The starting design was a nanobody of 121 residues, modelled against a bacterial anti-sigma factor antagonist. It sat on a patch of target loops and neighbouring helices, using all three complementarity-determining regions (CDRs) and part of its framework.

Target sequence: MSFTLDRAEDVLTVAVDGQLIVTNRQEFKQAILDAADQGVRIVIVDFTHTGYIDSSGLGALVSLSRRLRDVNGDLRLVGLNDDLRTLFELTRLDALFPLFASRADALASR

Starting nanobody: QVQLQESGGGLVQPGSSLRLSCAASGFLFDEQFMAWVRQAPGKGPEWVSSIRGDGGRTWYATSVKGRFSISRDNPSKTLYLQMNSLRPEDSAVYYCARNNWFSSSDSKAYRGQGTQVTVSS

Co-folded model of the target and the binder:
Amino acid sequence: MSFTLDRAEDVLTVAVDGQLIVTNRQEFKQAILDAADQGVRIVIVDFTHTGYIDSSGLGALVSLSRRLRDVNGDLRLVGLNDDLRTLFELTRLDALFPLFASRADALASR
Amino acid sequence: QVQLQESGGGLVQPGSSLRLSCAASGFLFDEQFMAWVRQAPGKGPEWVSSIRGDGGRTWYATSVKGRFSISRDNPSKTLYLQMNSLRPEDSAVYYCARNNWFSSSDSKAYRGQGTQVTVSS
Repeated sequence: MSFTLDRAEDVLTVAVDGQLIVTNRQEFKQAILDAADQGVRIVIVDFTHTGYIDSSGLGALVSLSRRLRDVNGDLRLVGLNDDLRTLFELTRLDALFPLFASRADALASR
Repeated sequence: QVQLQESGGGLVQPGSSLRLSCAASGFLFDEQFMAWVRQAPGKGPEWVSSIRGDGGRTWYATSVKGRFSISRDNPSKTLYLQMNSLRPEDSAVYYCARNNWFSSSDSKAYRGQGTQVTVSS
């Protein structure tokens, strides 16, 4: 299993192990949408152990951000390494997501 | 060139207020999440607050929630931090940042030079 999910009240934390790519992004997306249907409004995606995100993975993040915004929620990203931060800058995805250094920072403004 | 310049720091007594400003240029300011990050001597950087590009959502660290208020004026490309009820533990250099990926090894594309806030009796 490439994802670890932990839910507390209206917050879901999803840790991505290894990569977010075309072969696993639908499972990732569906797990988050199911949680949102059950009342989750804040989703924290922890990329601390993530080395690679392909275009399908980035597309899933954009789609989820829009879906969560529709219910006054948001998608918060934690732990992007330097290569992934550069990828987010080059694609301007840093303009769509609050990016945090740690889970504690991401939880601070519920 | 991306440039961020903080101002408004100073030496104040506990319980005082300060308003920090950050002048931004070289990027599409109103499309960017912006953040304040602070760093006390001998400590790692600490995220303080973030604000969405349109100003419609704000986020705060638990240590400052209820006391600090982040805002932005997109026409003037300026970010603000209103700091009320200041405590000695708020003493730090405060940095304006594009989003919250402050790192000691990532020296300048994402933050300014900082402004010193010292809260001392």

Residues are numbered sequentially along each chain, not by an antibody scheme. The binder's Phe33 lay against target residues Ala95 to Pro98, while its Asn99 and Asn100 hydrogen-bonded to the target backbone. Its Trp47, Trp59 and Trp101 added packing, and its Glu31, Arg57 and Asp106 formed salt bridges with target Arg92, Asp74 and Arg85, respectively.

All structures and changes in binding described here were computed, not measured. Each candidate was made from, and compared with, the best design so far, called the baseline.

## Positions 33 and 100

Phenylalanine 33 to threonine was paired with asparagine 100 to glutamine. Phe33 had covered target Ala95 to Pro98, and Asn100 had contacted target Leu99 and Phe100. The candidate was predicted to be a weaker binder than the baseline. It could not be placed reliably, and neither edit could be singled out.

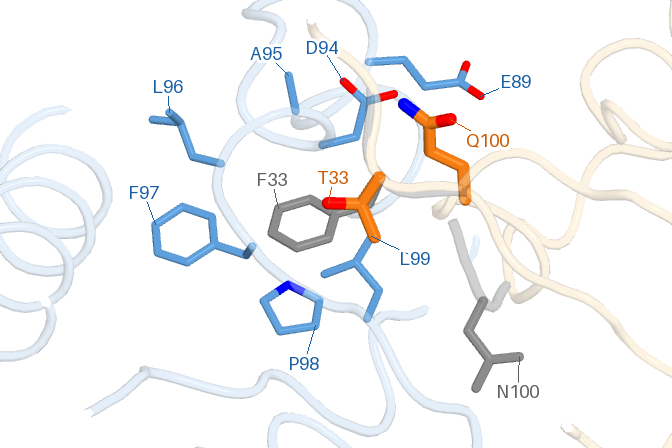
Phenylalanine 33 to threonine and asparagine 100 to glutamine, overlaid on the earlier pose near target Asp94 to Leu99, with old side chains gray, new ones orange and target residues blue. Throughout, dashed lines are the polar contacts of just the one model drawn; the discussion ignores those that don't recur across predictions.

## Position 102

Phenylalanine 102 to tryptophan altered a CDR3 residue with no stable target contact. The edit pushed predicted binding upward and was carried forward. The larger ring also lacked a stable contact, leaving the gain unexplained.

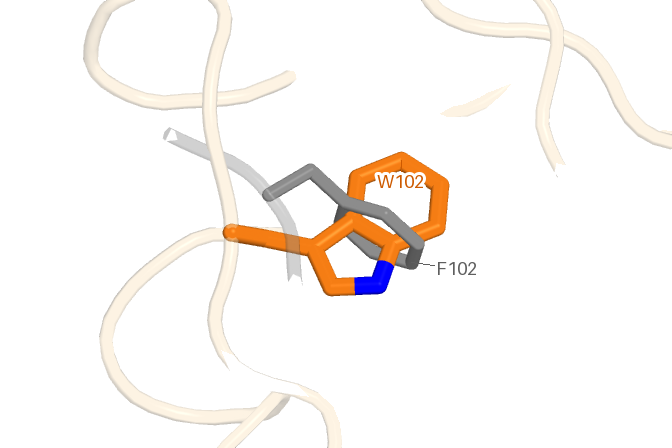
Phenylalanine 102 to tryptophan, with no target residue near enough to draw.

## Position 107

Serine 107 to glycine removed a CDR3 side chain that had no consistent target partner. Carrying this edit, the binder improved in modelled binding and became the baseline. Gly107 had no partner either, but binder Ser105 gained a hydrogen bond to target Asp82, while Asn100 eased off target Phe100. Glycine's backbone freedom may have let the loop settle differently.

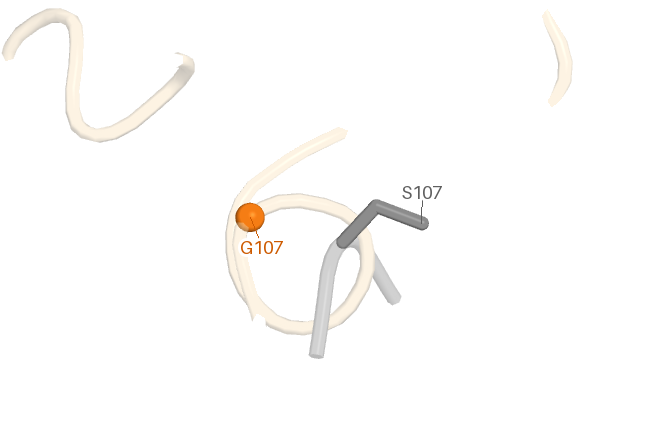
Serine 107 to glycine, with the old binder overlaid on the new pose and no target residue nearby.

## Position 31

Glutamate 31 to tyrosine replaced the CDR1 residue salt-bridged to target Arg92. The candidate was expected to roughly equal the baseline and was not kept. Tyr31 only grazed target Ala95, suggesting that the salt bridge was dispensable or that tyrosine offset its loss.

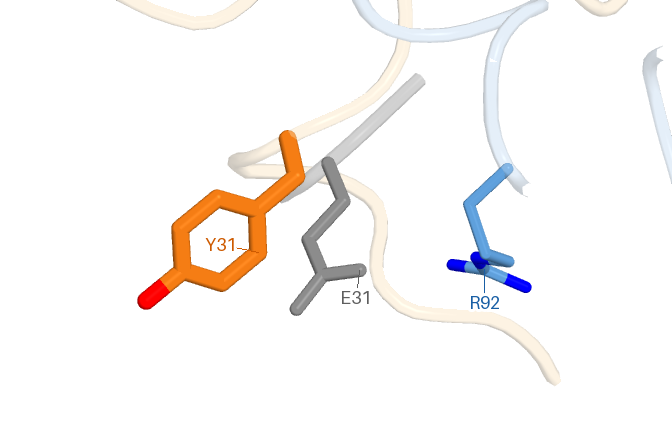
Glutamate 31 to tyrosine beside target Arg92.

## Positions 57 and 100

Arginine 57 to asparagine accompanied asparagine 100 to methionine. Arg57, in CDR2, had paired with target Asp74 near the like-charged Arg76, while Asn100 now only brushed target Leu99 to Ala101. The candidate was predicted to be a far weaker binder.

Asn57 held no lasting contact, and Met100 rested on target Pro98 and Leu99. Binder Asn99 lost its bond to the target Leu99 backbone, although binder Tyr60 and Lys65 gained bonds to the target's C-terminal end. Losing either the salt bridge or the backbone bond could have contributed.

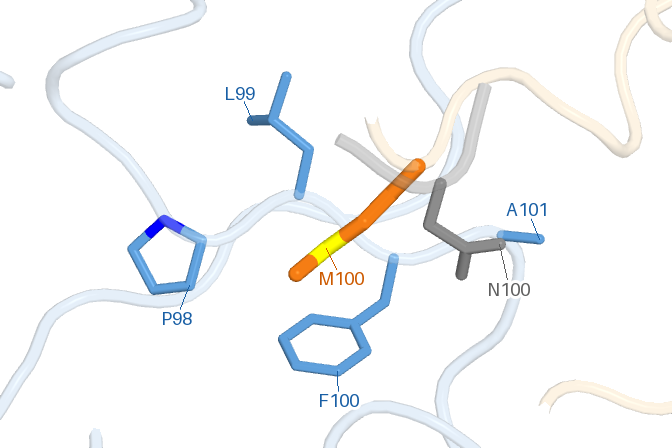
Asparagine 100 to methionine beside target Pro98 to Ala101.

## Positions 33 and 104

Phenylalanine 33 to asparagine was combined with serine 104 to tyrosine. Phe33 had lain on target Ala95 to Pro98, and Ser104, in CDR3, against target Arg85. The pair pushed predicted binding sharply downward.

Asn33 bonded to the target Phe97 backbone, and Tyr104 bonded to that of Leu80 while packing against Leu80 and Arg85. Binder Asn99, however, lost its bonds to target Phe97 and Leu99. A polar residue at 33 may have competed with Asn99, though the edits were not separated.

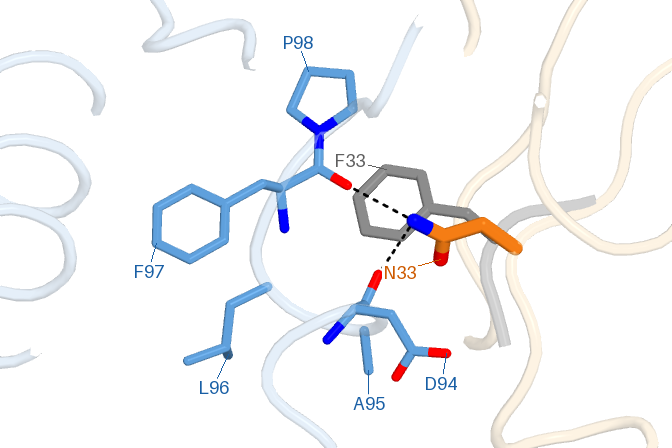
Phenylalanine 33 to asparagine beside target Asp94 to Pro98.

## Positions 28 and 101

Leucine 28 to proline came with tryptophan 101 to phenylalanine. Leu28, in CDR1, had skimmed target Arg92, and Trp101, in CDR3, had spanned target Leu80, Arg85 and Leu99. With both edits, modelled binding was impaired. Pro28 made no stable contact and Phe101 reached only Leu99, although binder Gln32 gained a bond to target Asp94. Either the smaller ring or proline's backbone constraint may have been responsible.

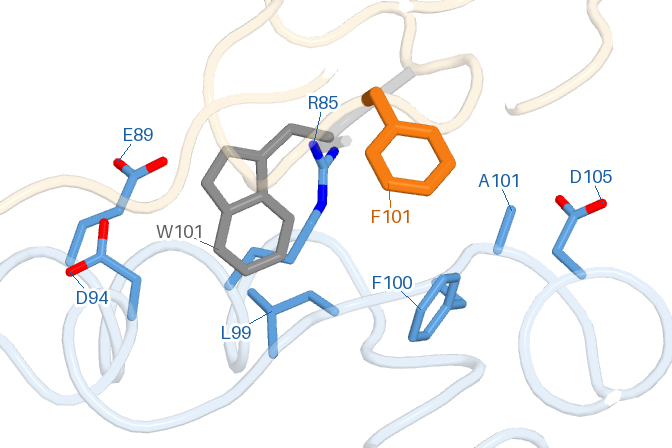
Tryptophan 101 to phenylalanine among target residues including Arg85 and Leu99.

## Position 99

Asparagine 99 to threonine replaced the CDR3 residue bonded to the backbone of target Asp94, Phe97 and Leu99. The candidate was expected to fall far short of the baseline. No dependable pose emerged. Threonine's short, hydroxyl-bearing side chain probably could not reproduce the bonds of an amide, which offers separate donor and acceptor groups.

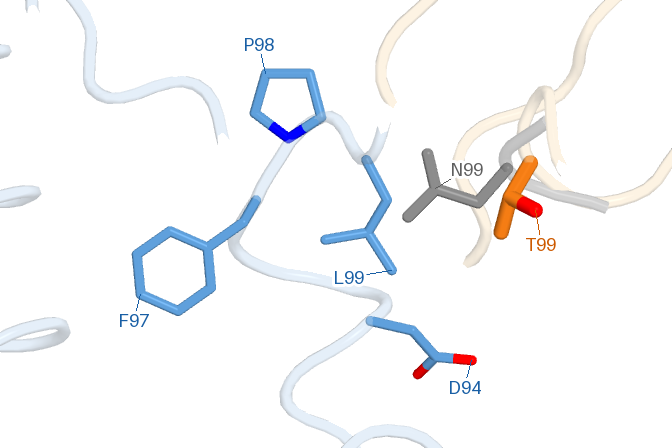
Asparagine 99 to threonine beside target Asp94 and Phe97 to Leu99.

## Position 32

Glutamine 32 to tyrosine changed a CDR1 residue in light contact with target Asp94. The result was a weaker binder in the prediction. Tyr32 hydrogen-bonded to and lay against target Arg92, so the new contacts did not explain the decline.

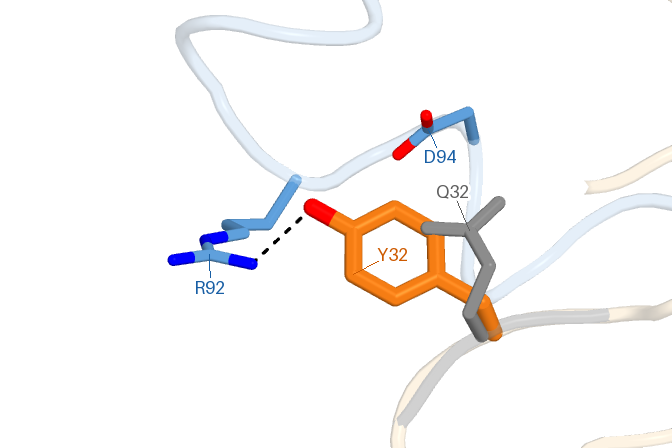
Glutamine 32 to tyrosine beside target Arg92 and Asp94.

## Position 31

Glutamate 31 to isoleucine removed the charge paired with target Arg92. The edit moved computed binding downward. Ile31 grazed target Arg92 and Ala95, and binder Ser105 lost a bond to target Asp82. Because tyrosine had been tolerated here, the missing salt bridge alone seemed an insufficient explanation.

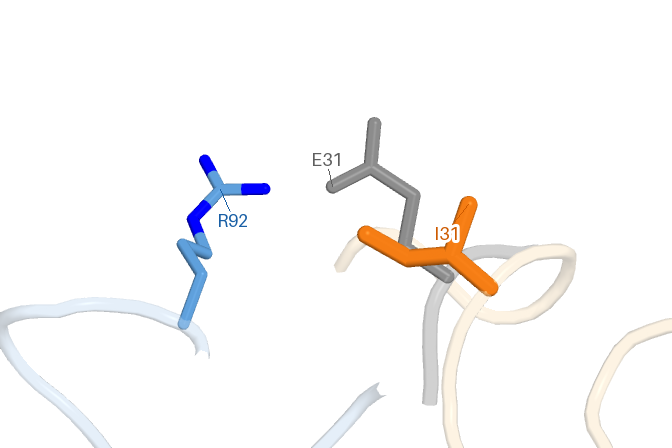
Glutamate 31 to isoleucine beside target Arg92.

## Position 99

Asparagine 99 to valine replaced the amide bonded to target Asp94, Phe97 and Leu99. Carrying valine, the binder was severely impaired in predicted binding. Its placement was uncertain. Valine's side chain cannot hydrogen-bond, and together with the threonine result this suggested a need for asparagine's shape and polarity.

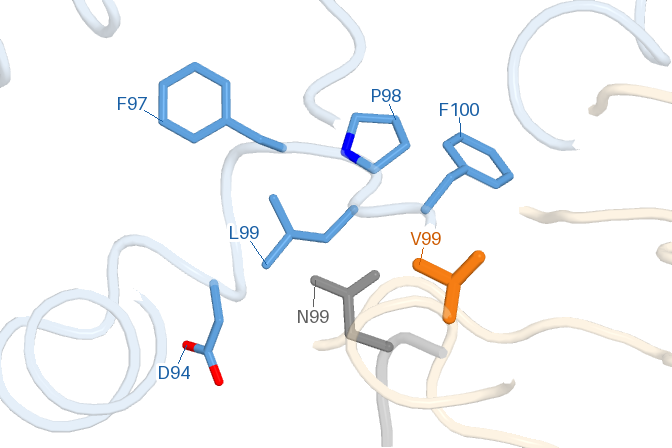
Asparagine 99 to valine beside target Asp94 and Phe97 to Phe100.

## Position 100

Asparagine 100 to valine altered a residue loosely touching target Leu99 to Ala101. The candidate was expected to fall short of the baseline. Val100 packed against target Leu99, but binder Ser105 lost a bond to target Asp82. The branched side chain may have shifted CDR3.

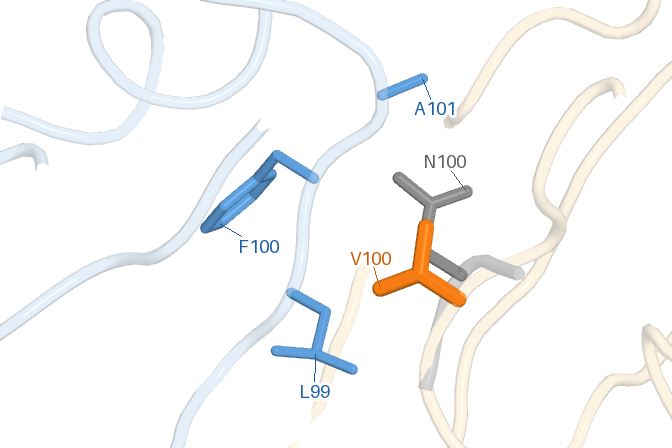
Asparagine 100 to valine beside target Leu99 to Ala101.

## Position 102

Tryptophan 102 to phenylalanine restored the original residue at a site still lacking stable target contact. The candidate was predicted to bind more weakly. Phe102 also found no partner, while binder Asn100 gained packing against target Leu99. The preference for tryptophan thus held, again unexplained by contacts.

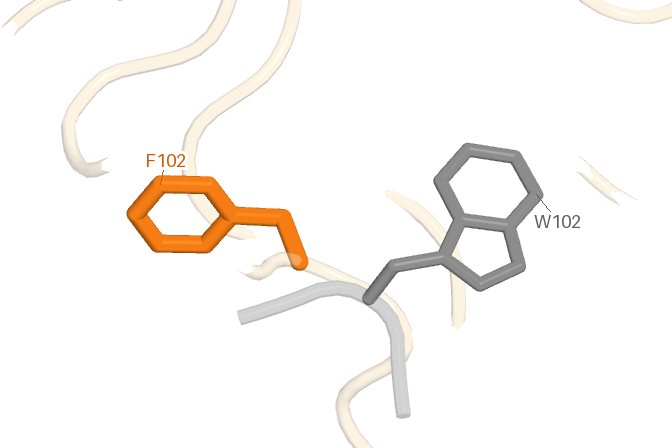
Tryptophan 102 to phenylalanine, with no target residue near enough to draw.

## Position 103

Serine 103 to glutamine lengthened a CDR3 side chain that had no persistent target contact. The edit lowered modelled binding. Gln103 reached target Ala101, an added contact that did not account for the loss.

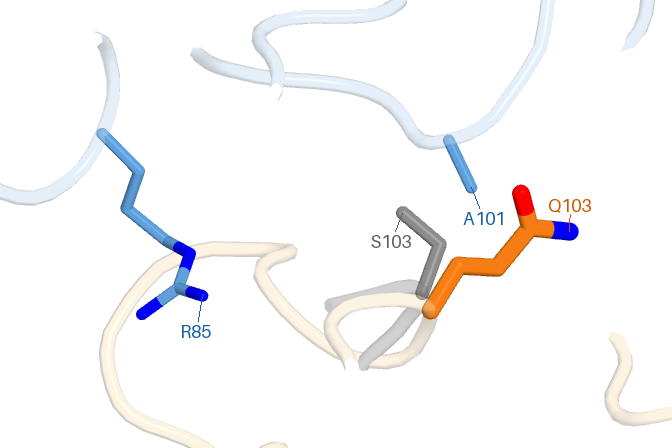
Serine 103 to glutamine beside target Arg85 and Ala101.

## Position 59

Tryptophan 59 to arginine replaced a CDR2 residue that bonded to target Asp74 and lay against Pro98 and Ser109. With arginine, predicted binding was greatly impaired. The complex could not be modelled with confidence. Loss of the broad ring, and extra positive charge near target Arg76, were plausible causes.

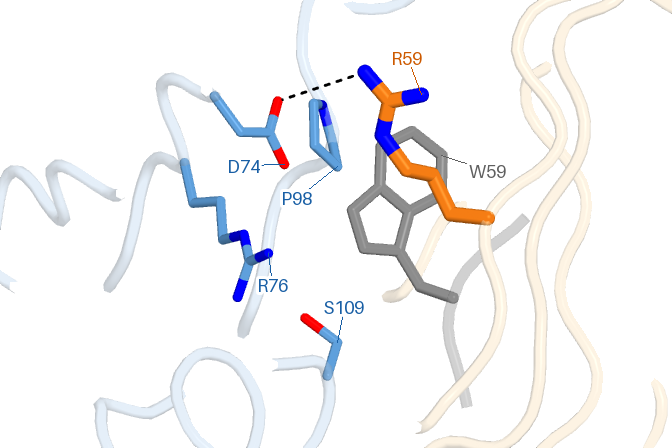
Tryptophan 59 to arginine among target Asp74, Arg76, Pro98 and Ser109.

## Positions 100 and 105

Asparagine 100 to histidine was joined by serine 105 to glycine. Asn100 had brushed target Leu99 to Ala101, and Ser105 had hydrogen-bonded to target Asp82. The candidate was expected to trail the baseline.

His100 lay along target Pro98 to Phe100 and bonded to the Leu99 backbone, and binder Tyr60 gained a bond to target Ser109. However, Gly105 left Asp82, and binder Trp101 came off target Leu99. These losses may have outweighed the gains, but neither edit was isolated.

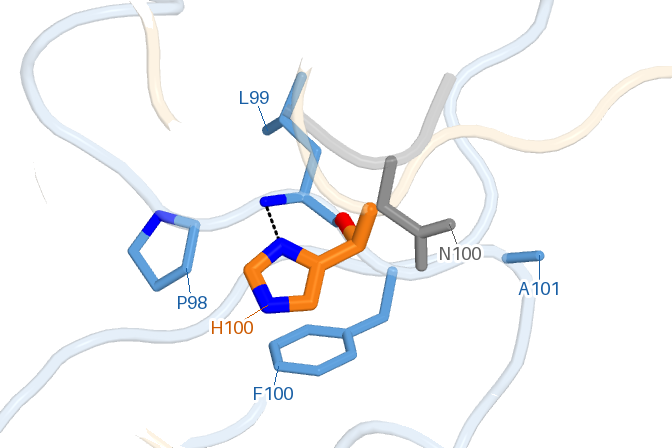
Asparagine 100 to histidine beside target Pro98 to Ala101.

## Positions 31 and 33

Glutamate 31 to tyrosine was combined with phenylalanine 33 to valine. Glu31 had paired with target Arg92, and Phe33 had covered target Ala95 to Pro98. The candidate was predicted to be a far stronger binder, and both edits entered the baseline.

Tyr31 again only grazed target Ala95, whereas Val33 packed against it and formed a backbone-to-backbone hydrogen bond with it. Binder Gln32 engaged target Asp94 and Ala95, and binder Arg52 met target Arg69, while Trp101 gave up its packing against target Leu80, Arg85 and Leu99. Since Tyr31 alone had changed little, the gain pointed to valine, by itself or together with tyrosine. A smaller nonpolar side chain probably let CDR1 approach the target backbone more closely.

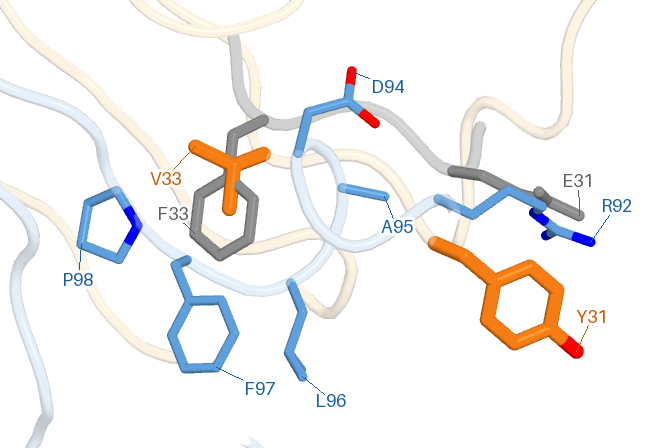
Glutamate 31 to tyrosine and phenylalanine 33 to valine beside target Arg92 and Asp94 to Pro98.

## Position 58

Threonine 58 to phenylalanine changed a CDR2 residue in marginal contact with target Ser109. The edit left predicted binding about where it was and was not kept. Phe58 touched Ser109 just as lightly, suggesting that the ring added little to the interface.

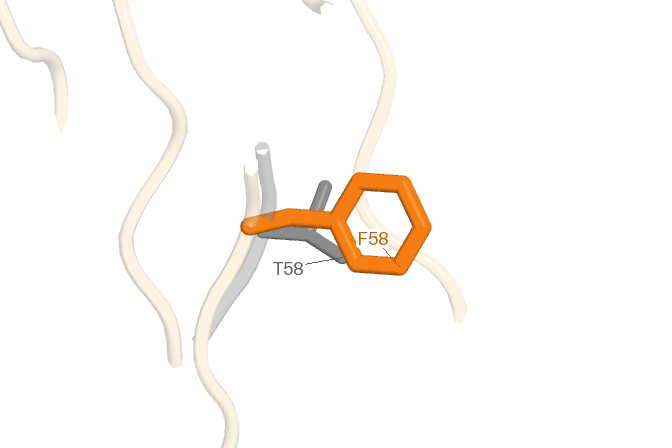
Threonine 58 to phenylalanine, with no target residue near enough to draw.

## The resulting design

The best design overall carried glutamate 31 to tyrosine, phenylalanine 33 to valine, phenylalanine 102 to tryptophan and serine 107 to glycine.

Final nanobody: QVQLQESGGGLVQPGSSLRLSCAASGFLFDYQVMAWVRQAPGKGPEWVSSIRGDGGRTWYATSVKGRFSISRDNPSKTLYLQMNSLRPEDSAVYYCARNNWWSSSDGKAYRGQGTQVTVSS

It was predicted to bind far better than the starting design, with a confidently modelled interface. In this complex, binder Trp102 rested against target Gly79, Leu99, Phe100 and Ala101, and binder Asp54 and Arg98 formed salt bridges with target Arg69 and Asp94, respectively.

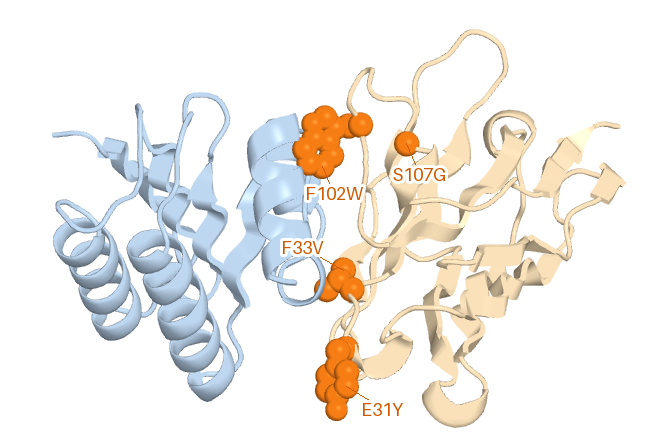
The final complex, with the target pale blue, the binder pale orange and side chains that differ from the start as orange spheres.

The predictions favored a binder that fitted closely against target Asp94 to Ala101 and hydrogen-bonded to its backbone. On the binder, this meant asparagine at 99 and a small nonpolar valine at 33, tested only alongside Tyr31. They also favored tryptophan at 59 and 102 for broad packing, and glycine at 107, perhaps for flexibility. Every candidate that replaced Asn100 fared worse, though only valine was tried alone.

The predictions most clearly disfavored short branched residues at binder position 99 and arginine at 59. Polar residues at 33 and removal of Arg57 were also suspect, on the evidence of paired edits only. New side-chain contacts were a poor guide, especially when Asn99's backbone bonds were lost along the way.